# Fitting a helical minibinder to a glyoxalase family protein

The surface covered by this binder is a patch of strands and loops where two phenylalanines lie among several acidic side chains and a lysine. It belongs to a glyoxalase/bleomycin resistance/dioxygenase family protein from Gammaproteobacteria.

Target sequence: MDIQNQGIILNVFNFDKCVSFYKTVFNLPEMFTKIDGDFKLTCLEFGSSYLMLETGGVASESEKDISQNPTILRFNVASIQKALEHICKFDSNAKIIENDWGSIIRVIDPDGNPISIRDNSGFQRQMKI

Starting minibinder, 71 residues: GPKTIEEAFAAFRALRKKYAKTEAQKQLYGRVYKRMRRIKDNLGPILPEEEVVAILRKIIESFLPRVLALN

Backbone model:
């Protein structure tokens, strides 16, 4: 099997809010949108891959646990501090969590899906081991 | 009942106004709609339309007791 590309399909309930969230918080450009009756999808650029948001998901008012969503989206960023400054405009409680292996920021999307943001340089150092 | 895939989807969309009122009901509606779309996309090219419609009809018939149980 020769994998030419990869992507993530995220099933969302709050479709418009989730699309707006990923476009504005993570600056993901829209590739295309498809509407088929009460089904909608929007495909966003996601680094060298894609994040496809589709209707038919579920929402939680708090962060979903592993039984509700076993997947965490990871965004590697050039500057964790600049990411914090930007994210604080949308989540005033956002903070950098320091670990021996690197730094992360945890946020949730409008459906309660967990997201992990980390410094790319920390990831690169981790791979050298 | 519906005779085509398009009629099955129209029949299901007609239930939205009456039965998808709460967030839980809307979430169930959206999940079932997506399941029906996957059946159309994956089985439509393989099976006769009448057989796909029969599967979709059973899904639609099962929706009503499920959505009413959510209150």
């Amino acid at each position: 099997m020769d994998i030419q590309n990869q992507g993530i399909i995220l099933n969302v309930f709050n479709f418009d809010k989730c699309v707006s969230f990923y476009k504005t918080v993570f600056n993901l450009p829209e590739m295309f949108t498809k509407i088929d009756g009460d089904f909608k999808l929007t495909c966003l650029e996601f680094g060298s891959s894609y994040l496809m948001l589709e209707t038919g998901g579920v929402a939680s008012e708090s962060e979903k646990d592993i039984s509700q969503n076993p997947t965490i989206l990871r965004f590697n960023v050039a500057s964790i501090q600049k990411a914090l400054e930007h994210i604080c405009k949308f989540d005033s409680n956002a903070k950098i969590i320091e670990n021996d292996w690197g730094s992360i920021i945890r946020v949730i999307d409008p459906d309660g899906n967990p997201i992990s943001i980390r410094d790319n340089s920390g990831f690169q150092r981790q791979m050298k081991i | 009942g519906p005779k085509t895939i398009e009629e099955a989807f129209a029949a299901f969309r007609a239930l939205r106004k009456k039965y998808a009122k709460t967030e839980a009901q809307k979430q169930l509606y959206g999940r079932v709609y997506k399941r029906m779309r996957r059946i159309k996309d994956n089985l439509g090219p393989i099976l006769p339309e009448e057989e796909v419609v029969a599967i979709l009809r059973k899904i639609i018939e099962s929706f009503l007791p499920r959505v009413l149980a959510l209150n």

The binder's second helix makes most of the contact, running from the target's Phe13 to its Phe39, while the first helix reaches the target's Asp38. Each round compares a variant with the reference, the best design up to that point. All structures and outcomes here are computed predictions, untested by experiment.

## Along the second helix and its neighbour

Round 1 changes lysine 26 to leucine and tyrosine 33 to arginine, and here predicted binding falls. In the reference, binder Lys26 rests against target Phe13, while binder Tyr33 covers target Gly37, Asp38 and Phe39 and hydrogen bonds to the Asp38 backbone. The variant cannot be placed reliably, and neither replacement can be blamed alone.

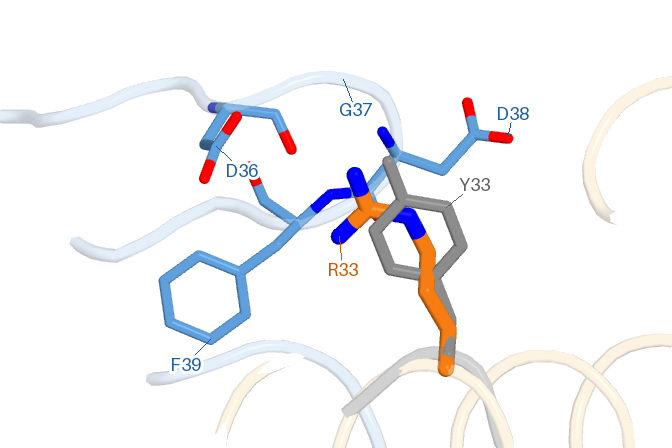
Tyrosine 33 to arginine is overlaid on the reference pose, with the old side chain gray, the new one orange, and target Gly37, Asp38 and Phe39 blue. In every panel, a dashed line is a polar contact in that particular model; the discussion ignores those that don't recur across predictions.

In round 2, grafting lysine 34 to arginine onto the reference loosens its predicted grip. Binder Lys34 lies against target Phe39, forms a salt bridge with Glu54, and hydrogen bonds to Asn11 and the Thr55 backbone. Arginine's placement is uncertain, but it keeps the charge, so the site probably favors lysine's compact tip.

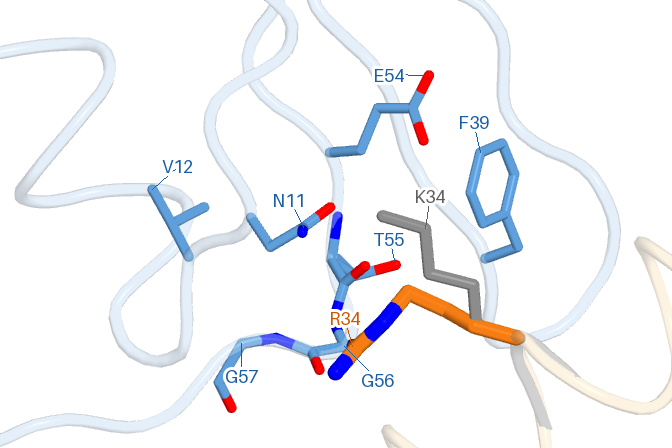
Lysine 34 to arginine is overlaid on the reference pose near target Asn11, Phe39, Glu54 and Thr55.

Swapping arginine 16 to lysine and arginine 37 to aspartate in round 3 is expected to leave a weaker binder. The binder's Arg16 and Arg37 form salt bridges with target Asp38 and Asp36, respectively. An aspartate facing Asp36 could be repelled, though the paired variant yields no dependable structure to show it.

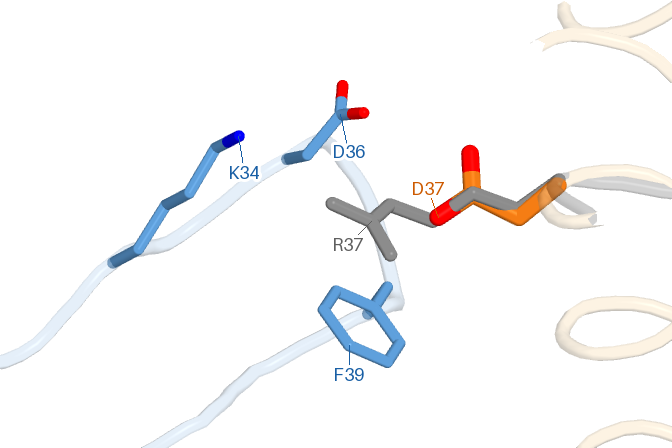
Arginine 37 to aspartate is overlaid on the reference pose near target Lys34, Asp36 and Phe39.

In round 4, lysine 26 to methionine with glutamine 27 to phenylalanine lowers computed binding. Both original side chains touch target Phe13, and the glutamine also meets target Val58. Hydrophobic replacements might seem suited to such neighbours, yet the model finds no convincing way to dock this variant.

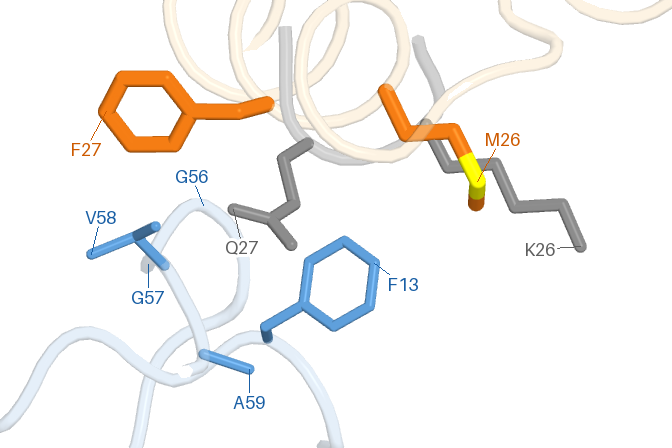
Lysine 26 to methionine and glutamine 27 to phenylalanine appear with target Phe13 and Val58.

Round 5 grafts on tyrosine 29 to lysine and glycine 30 to histidine, and the modelled grip loosens. Binder Tyr29 leans on target Asp38 and hydrogen bonds to it, while binder Gly30 grazes target Gly56. A lost bond or new crowding could be responsible, but the variant's position is unresolved.

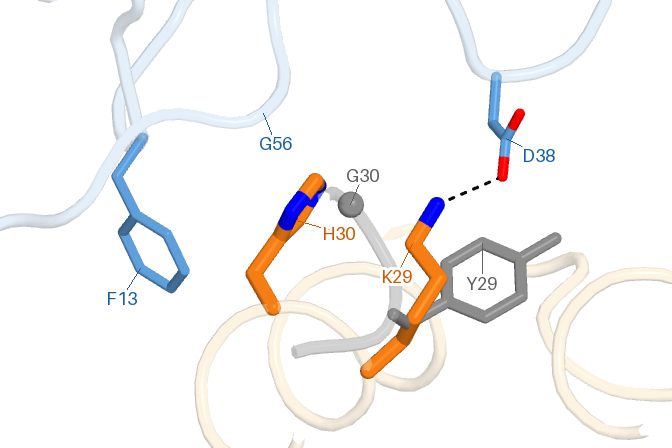
Tyrosine 29 to lysine and glycine 30 to histidine appear with target Phe13, Asp38 and Gly56.

Swapping glutamine 27 to phenylalanine alone, in round 6, leaves a weaker predicted binder, again without a trustworthy placement. This replacement is therefore unfavorable even without the methionine of round 4. A rigid ring may fit poorly beside target Phe13 and Val58. The starting design remains the reference.

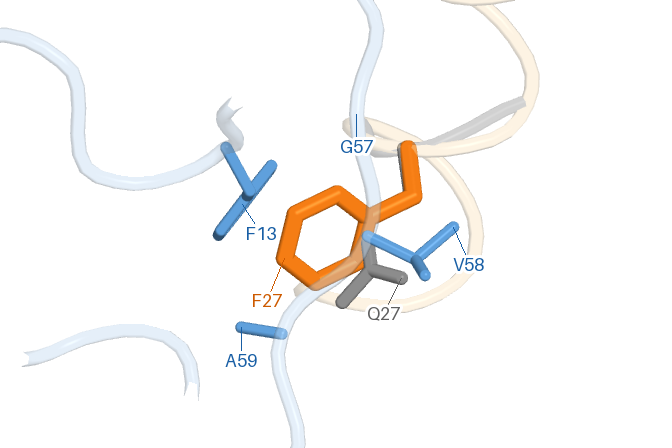
Glutamine 27 to phenylalanine is overlaid on the reference pose near target Phe13, Val58 and Ala59.

## The strand carrying target Lys34 and Asp36

In round 7, arginine 37 to tyrosine raises predicted binding greatly and is carried forward. The arginine pairs with target Asp36 but also brings positive charge close to target Lys34. Tyrosine instead hydrogen bonds to that lysine and lies against target Asp36 and Phe39, while the binder's own Lys34 gains contact with target Gly56. A neutral ring with a polar tip plausibly relieves repulsion while covering the surface well.

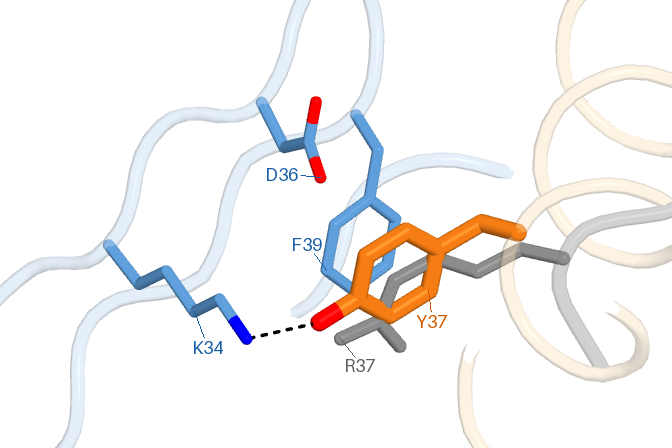
Arginine 37 to tyrosine appears with target Lys34, Asp36 and Phe39.

Grafting aspartate 41 to glutamate onto this reference in round 8 improves its computed grip, and the replacement stays. The aspartate has no consistent partner, whereas glutamate approaches the like charge of target Asp36. That contact does not explain the gain, although a longer reach toward target Lys34 might.

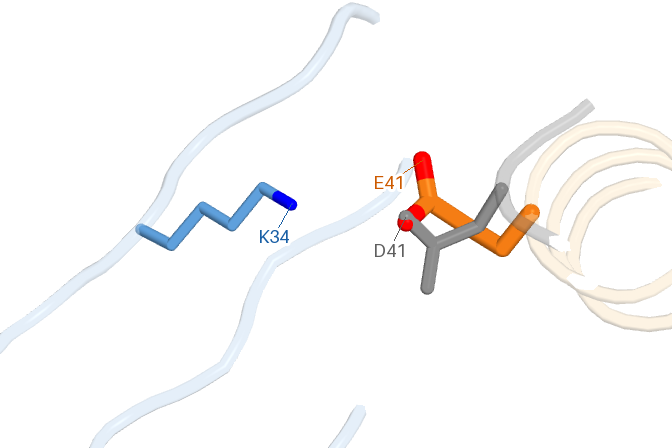
Aspartate 41 to glutamate appears with target Lys34.

## The loops carrying target Phe13, Asp38 and Val58

Swapping glutamine 27 to valine in round 9 is predicted to leave a weaker binder. Valine still touches target Phe13 and Val58 but lacks the hydrogen bond that glutamine now makes to the target's Ala59 backbone. Binder Lys34 also trades its contact with target Gly56 for a bond to the Thr55 backbone. Together with round 6, this suggests that hydrophobic contact alone is insufficient at position 27.

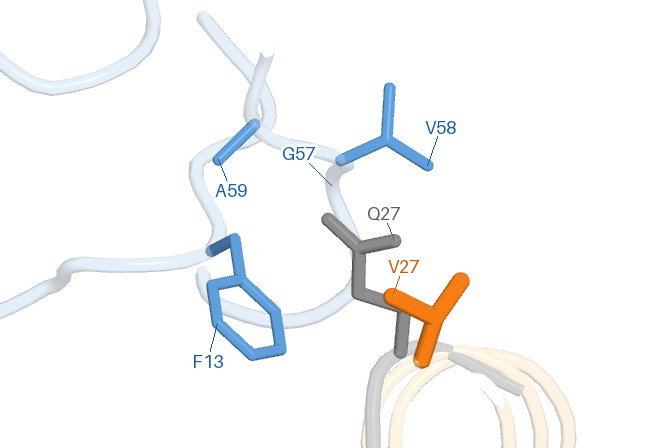
Glutamine 27 to valine appears with target Phe13, Val58 and Ala59.

Round 10 changes arginine 13 to proline and arginine 16 to lysine, and here modelled binding drops. Both arginines nestle against target Asp38. Afterwards, proline only brushes it and lysine retains just the salt bridge. Proline may also disturb the first helix, since it lacks a backbone amide hydrogen.

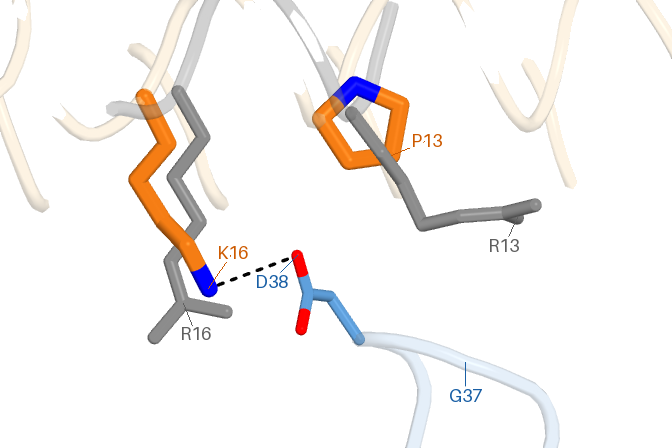
Arginine 13 to proline and arginine 16 to lysine appear with target Gly37 and Asp38.

In round 11, grafting on arginine 16 to lysine and lysine 26 to alanine tightens the predicted grip, and both join the reference. Binder Lys16 keeps the salt bridge to target Asp38, and binder Ala26 still meets target Phe13. These contacts offer no clear reason for the gain, but the result casts suspicion on the proline in round 10.

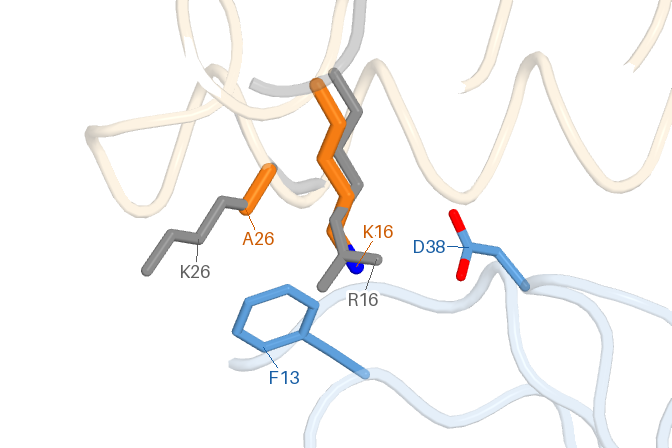
Arginine 16 to lysine and lysine 26 to alanine appear with target Phe13 and Asp38.

## Around target Phe39

Swapping glycine 30 to threonine and tyrosine 37 to glutamate in round 12 leaves a far weaker predicted binder that cannot be positioned with confidence. Glutamate removes the ring from target Phe39 and would put negative charge beside target Asp36. Threonine could also crowd target Gly56, so the cause may be shared.

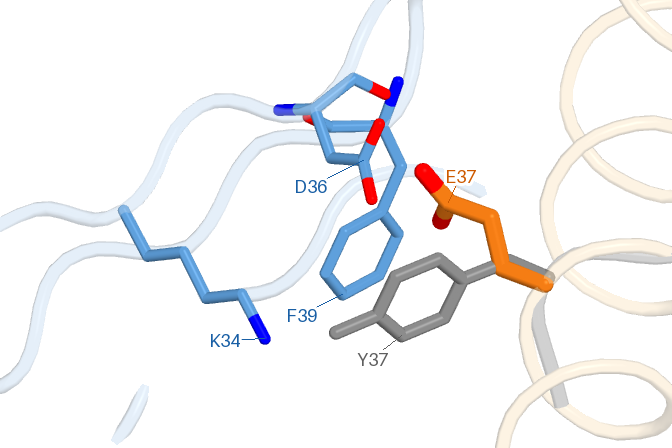
Tyrosine 37 to glutamate is overlaid on the reference pose near target Lys34, Asp36 and Phe39.

In round 13, tyrosine 33 to tryptophan with glutamate 41 to aspartate lowers computed binding sharply. Tryptophan still covers target Gly37, Asp38 and Phe39 but loses the backbone hydrogen bond, while aspartate undoes the gain of round 8. Binder Lys34 also loses contact with target Gly56. A new salt bridge from binder Arg13 to target Asp38 apparently cannot compensate.

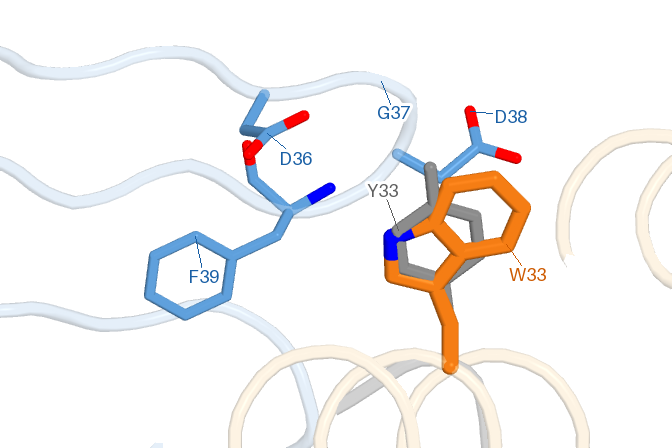
Tyrosine 33 to tryptophan appears with target Gly37, Asp38 and Phe39.

Round 14 grafts on glutamine 27 to glycine and tyrosine 33 to glutamate, greatly loosening the expected grip. No reliable complex emerges. Glycine has no side chain to reach target Ala59, and glutamate would replace a well-seated ring with an acid beside target Asp38, so either could contribute.

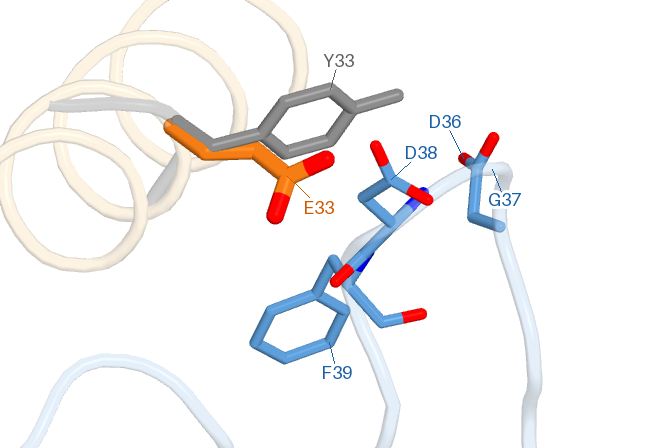
Tyrosine 33 to glutamate is overlaid on the reference pose near target Asp36, Asp38 and Phe39.

## From target Glu54 to Glu61

Swapping lysine 16 to histidine and arginine 31 to leucine in round 15 gives a weaker modelled binder. Leucine settles against target Gly57 and Val58, a loop the arginine only skims. However, histidine, usually uncharged, loses the salt bridge to target Asp38, and binder Tyr33 slips off target Gly37. The losses seem to outweigh the added contact.

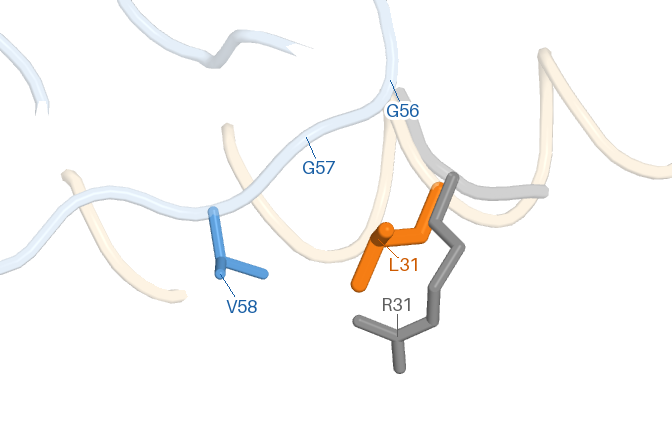
Arginine 31 to leucine appears with target Gly56, Gly57 and Val58.

Round 16 changes glutamate 23 to arginine and arginine 38 to tyrosine, and here predicted binding rises, so both are kept. Binder Arg23 maintains contact with target Phe13 and adds a salt bridge to Glu61. Binder Tyr38 lies against target Phe39 and Glu54 and hydrogen bonds to the latter, which the old arginine scarcely reaches. Either replacement, or both, may supply the gain.

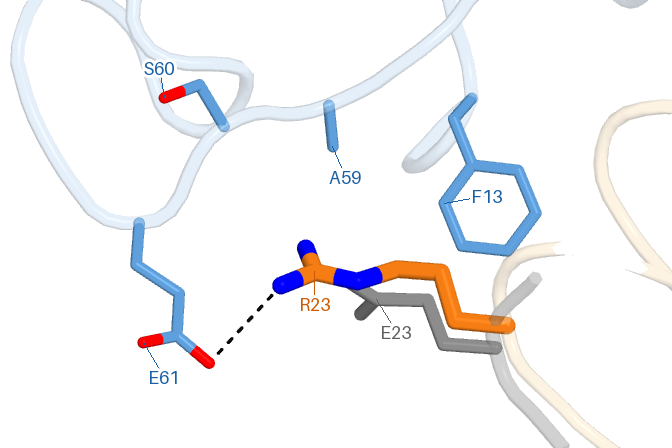
Glutamate 23 to arginine appears with target Phe13 and Glu61.

## The turn from target Asp36 to Phe39

In round 17, grafting arginine 13 to histidine and tyrosine 37 to alanine onto the reference severely loosens its predicted grip. Binder Arg13 has only a glancing contact with target Asp38, whereas binder Tyr37 spans target Lys34, Asp36 and Phe39. Losing the ring is the likelier cause, though the replacements come together and the variant's placement is uncertain.

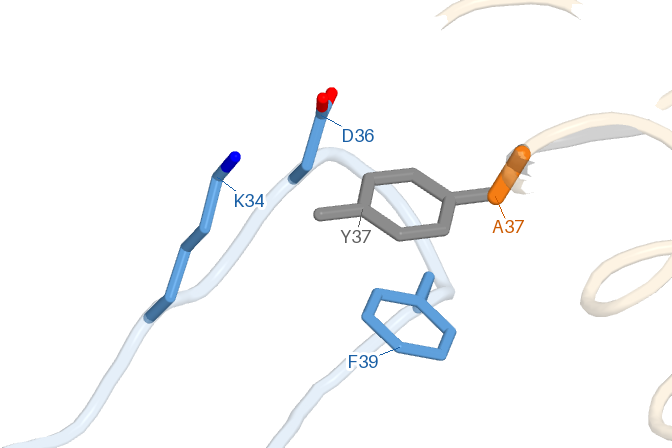
Tyrosine 37 to alanine is overlaid on the reference pose near target Lys34, Asp36 and Phe39.

## The whole interface

The round 16 design ranks highest, with far better predicted binding than the start. It carries the new residues Lys16, Arg23, Ala26, Tyr37, Tyr38 and Glu41.

Final sequence: GPKTIEEAFAAFRALKKKYAKTRAQAQLYGRVYKRMYYIKENLGPILPEEEVVAILRKIIESFLPRVLALN

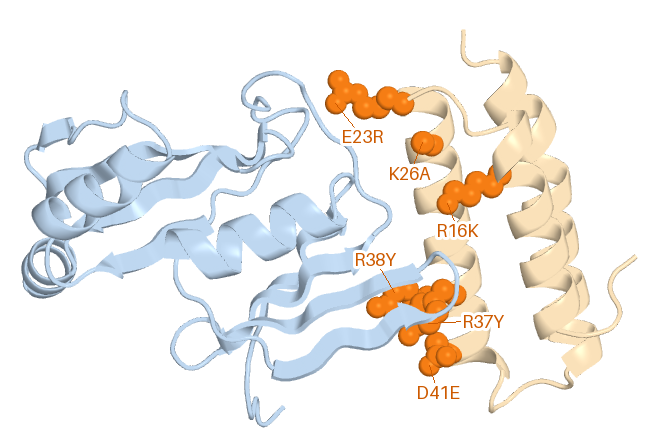
The final complex shows the target in pale blue and the binder in pale orange, with side chains that differ from the start as orange spheres.

The predictions favor tyrosines at binder positions 33, 37 and 38, each combining ring contact on target Phe39 with a nearby hydrogen bond. The evidence is clearest at 37. They also favor keeping binder Lys34 between target Asn11 and Glu54, binder Gln27 against the target's Ala59 backbone, and binder Tyr29 beside target Asp38. A small alanine suffices at binder position 26.

Around this core, the favored design matches charges: binder Lys16, Arg23 and Lys40 pair with target Asp38, Glu61 and Asp36, respectively. Binder Glu41 pairs with target Lys34 in the final model, despite lying near Asp36.

Single replacements argue against phenylalanine or valine at binder position 27, arginine at 34 or 37, and aspartate at 41. Paired replacements suggest, less firmly, avoiding proline at 13, histidine at 16, added bulk at 30, substitutes for the tyrosine at 33, and acidic or very small side chains at 37.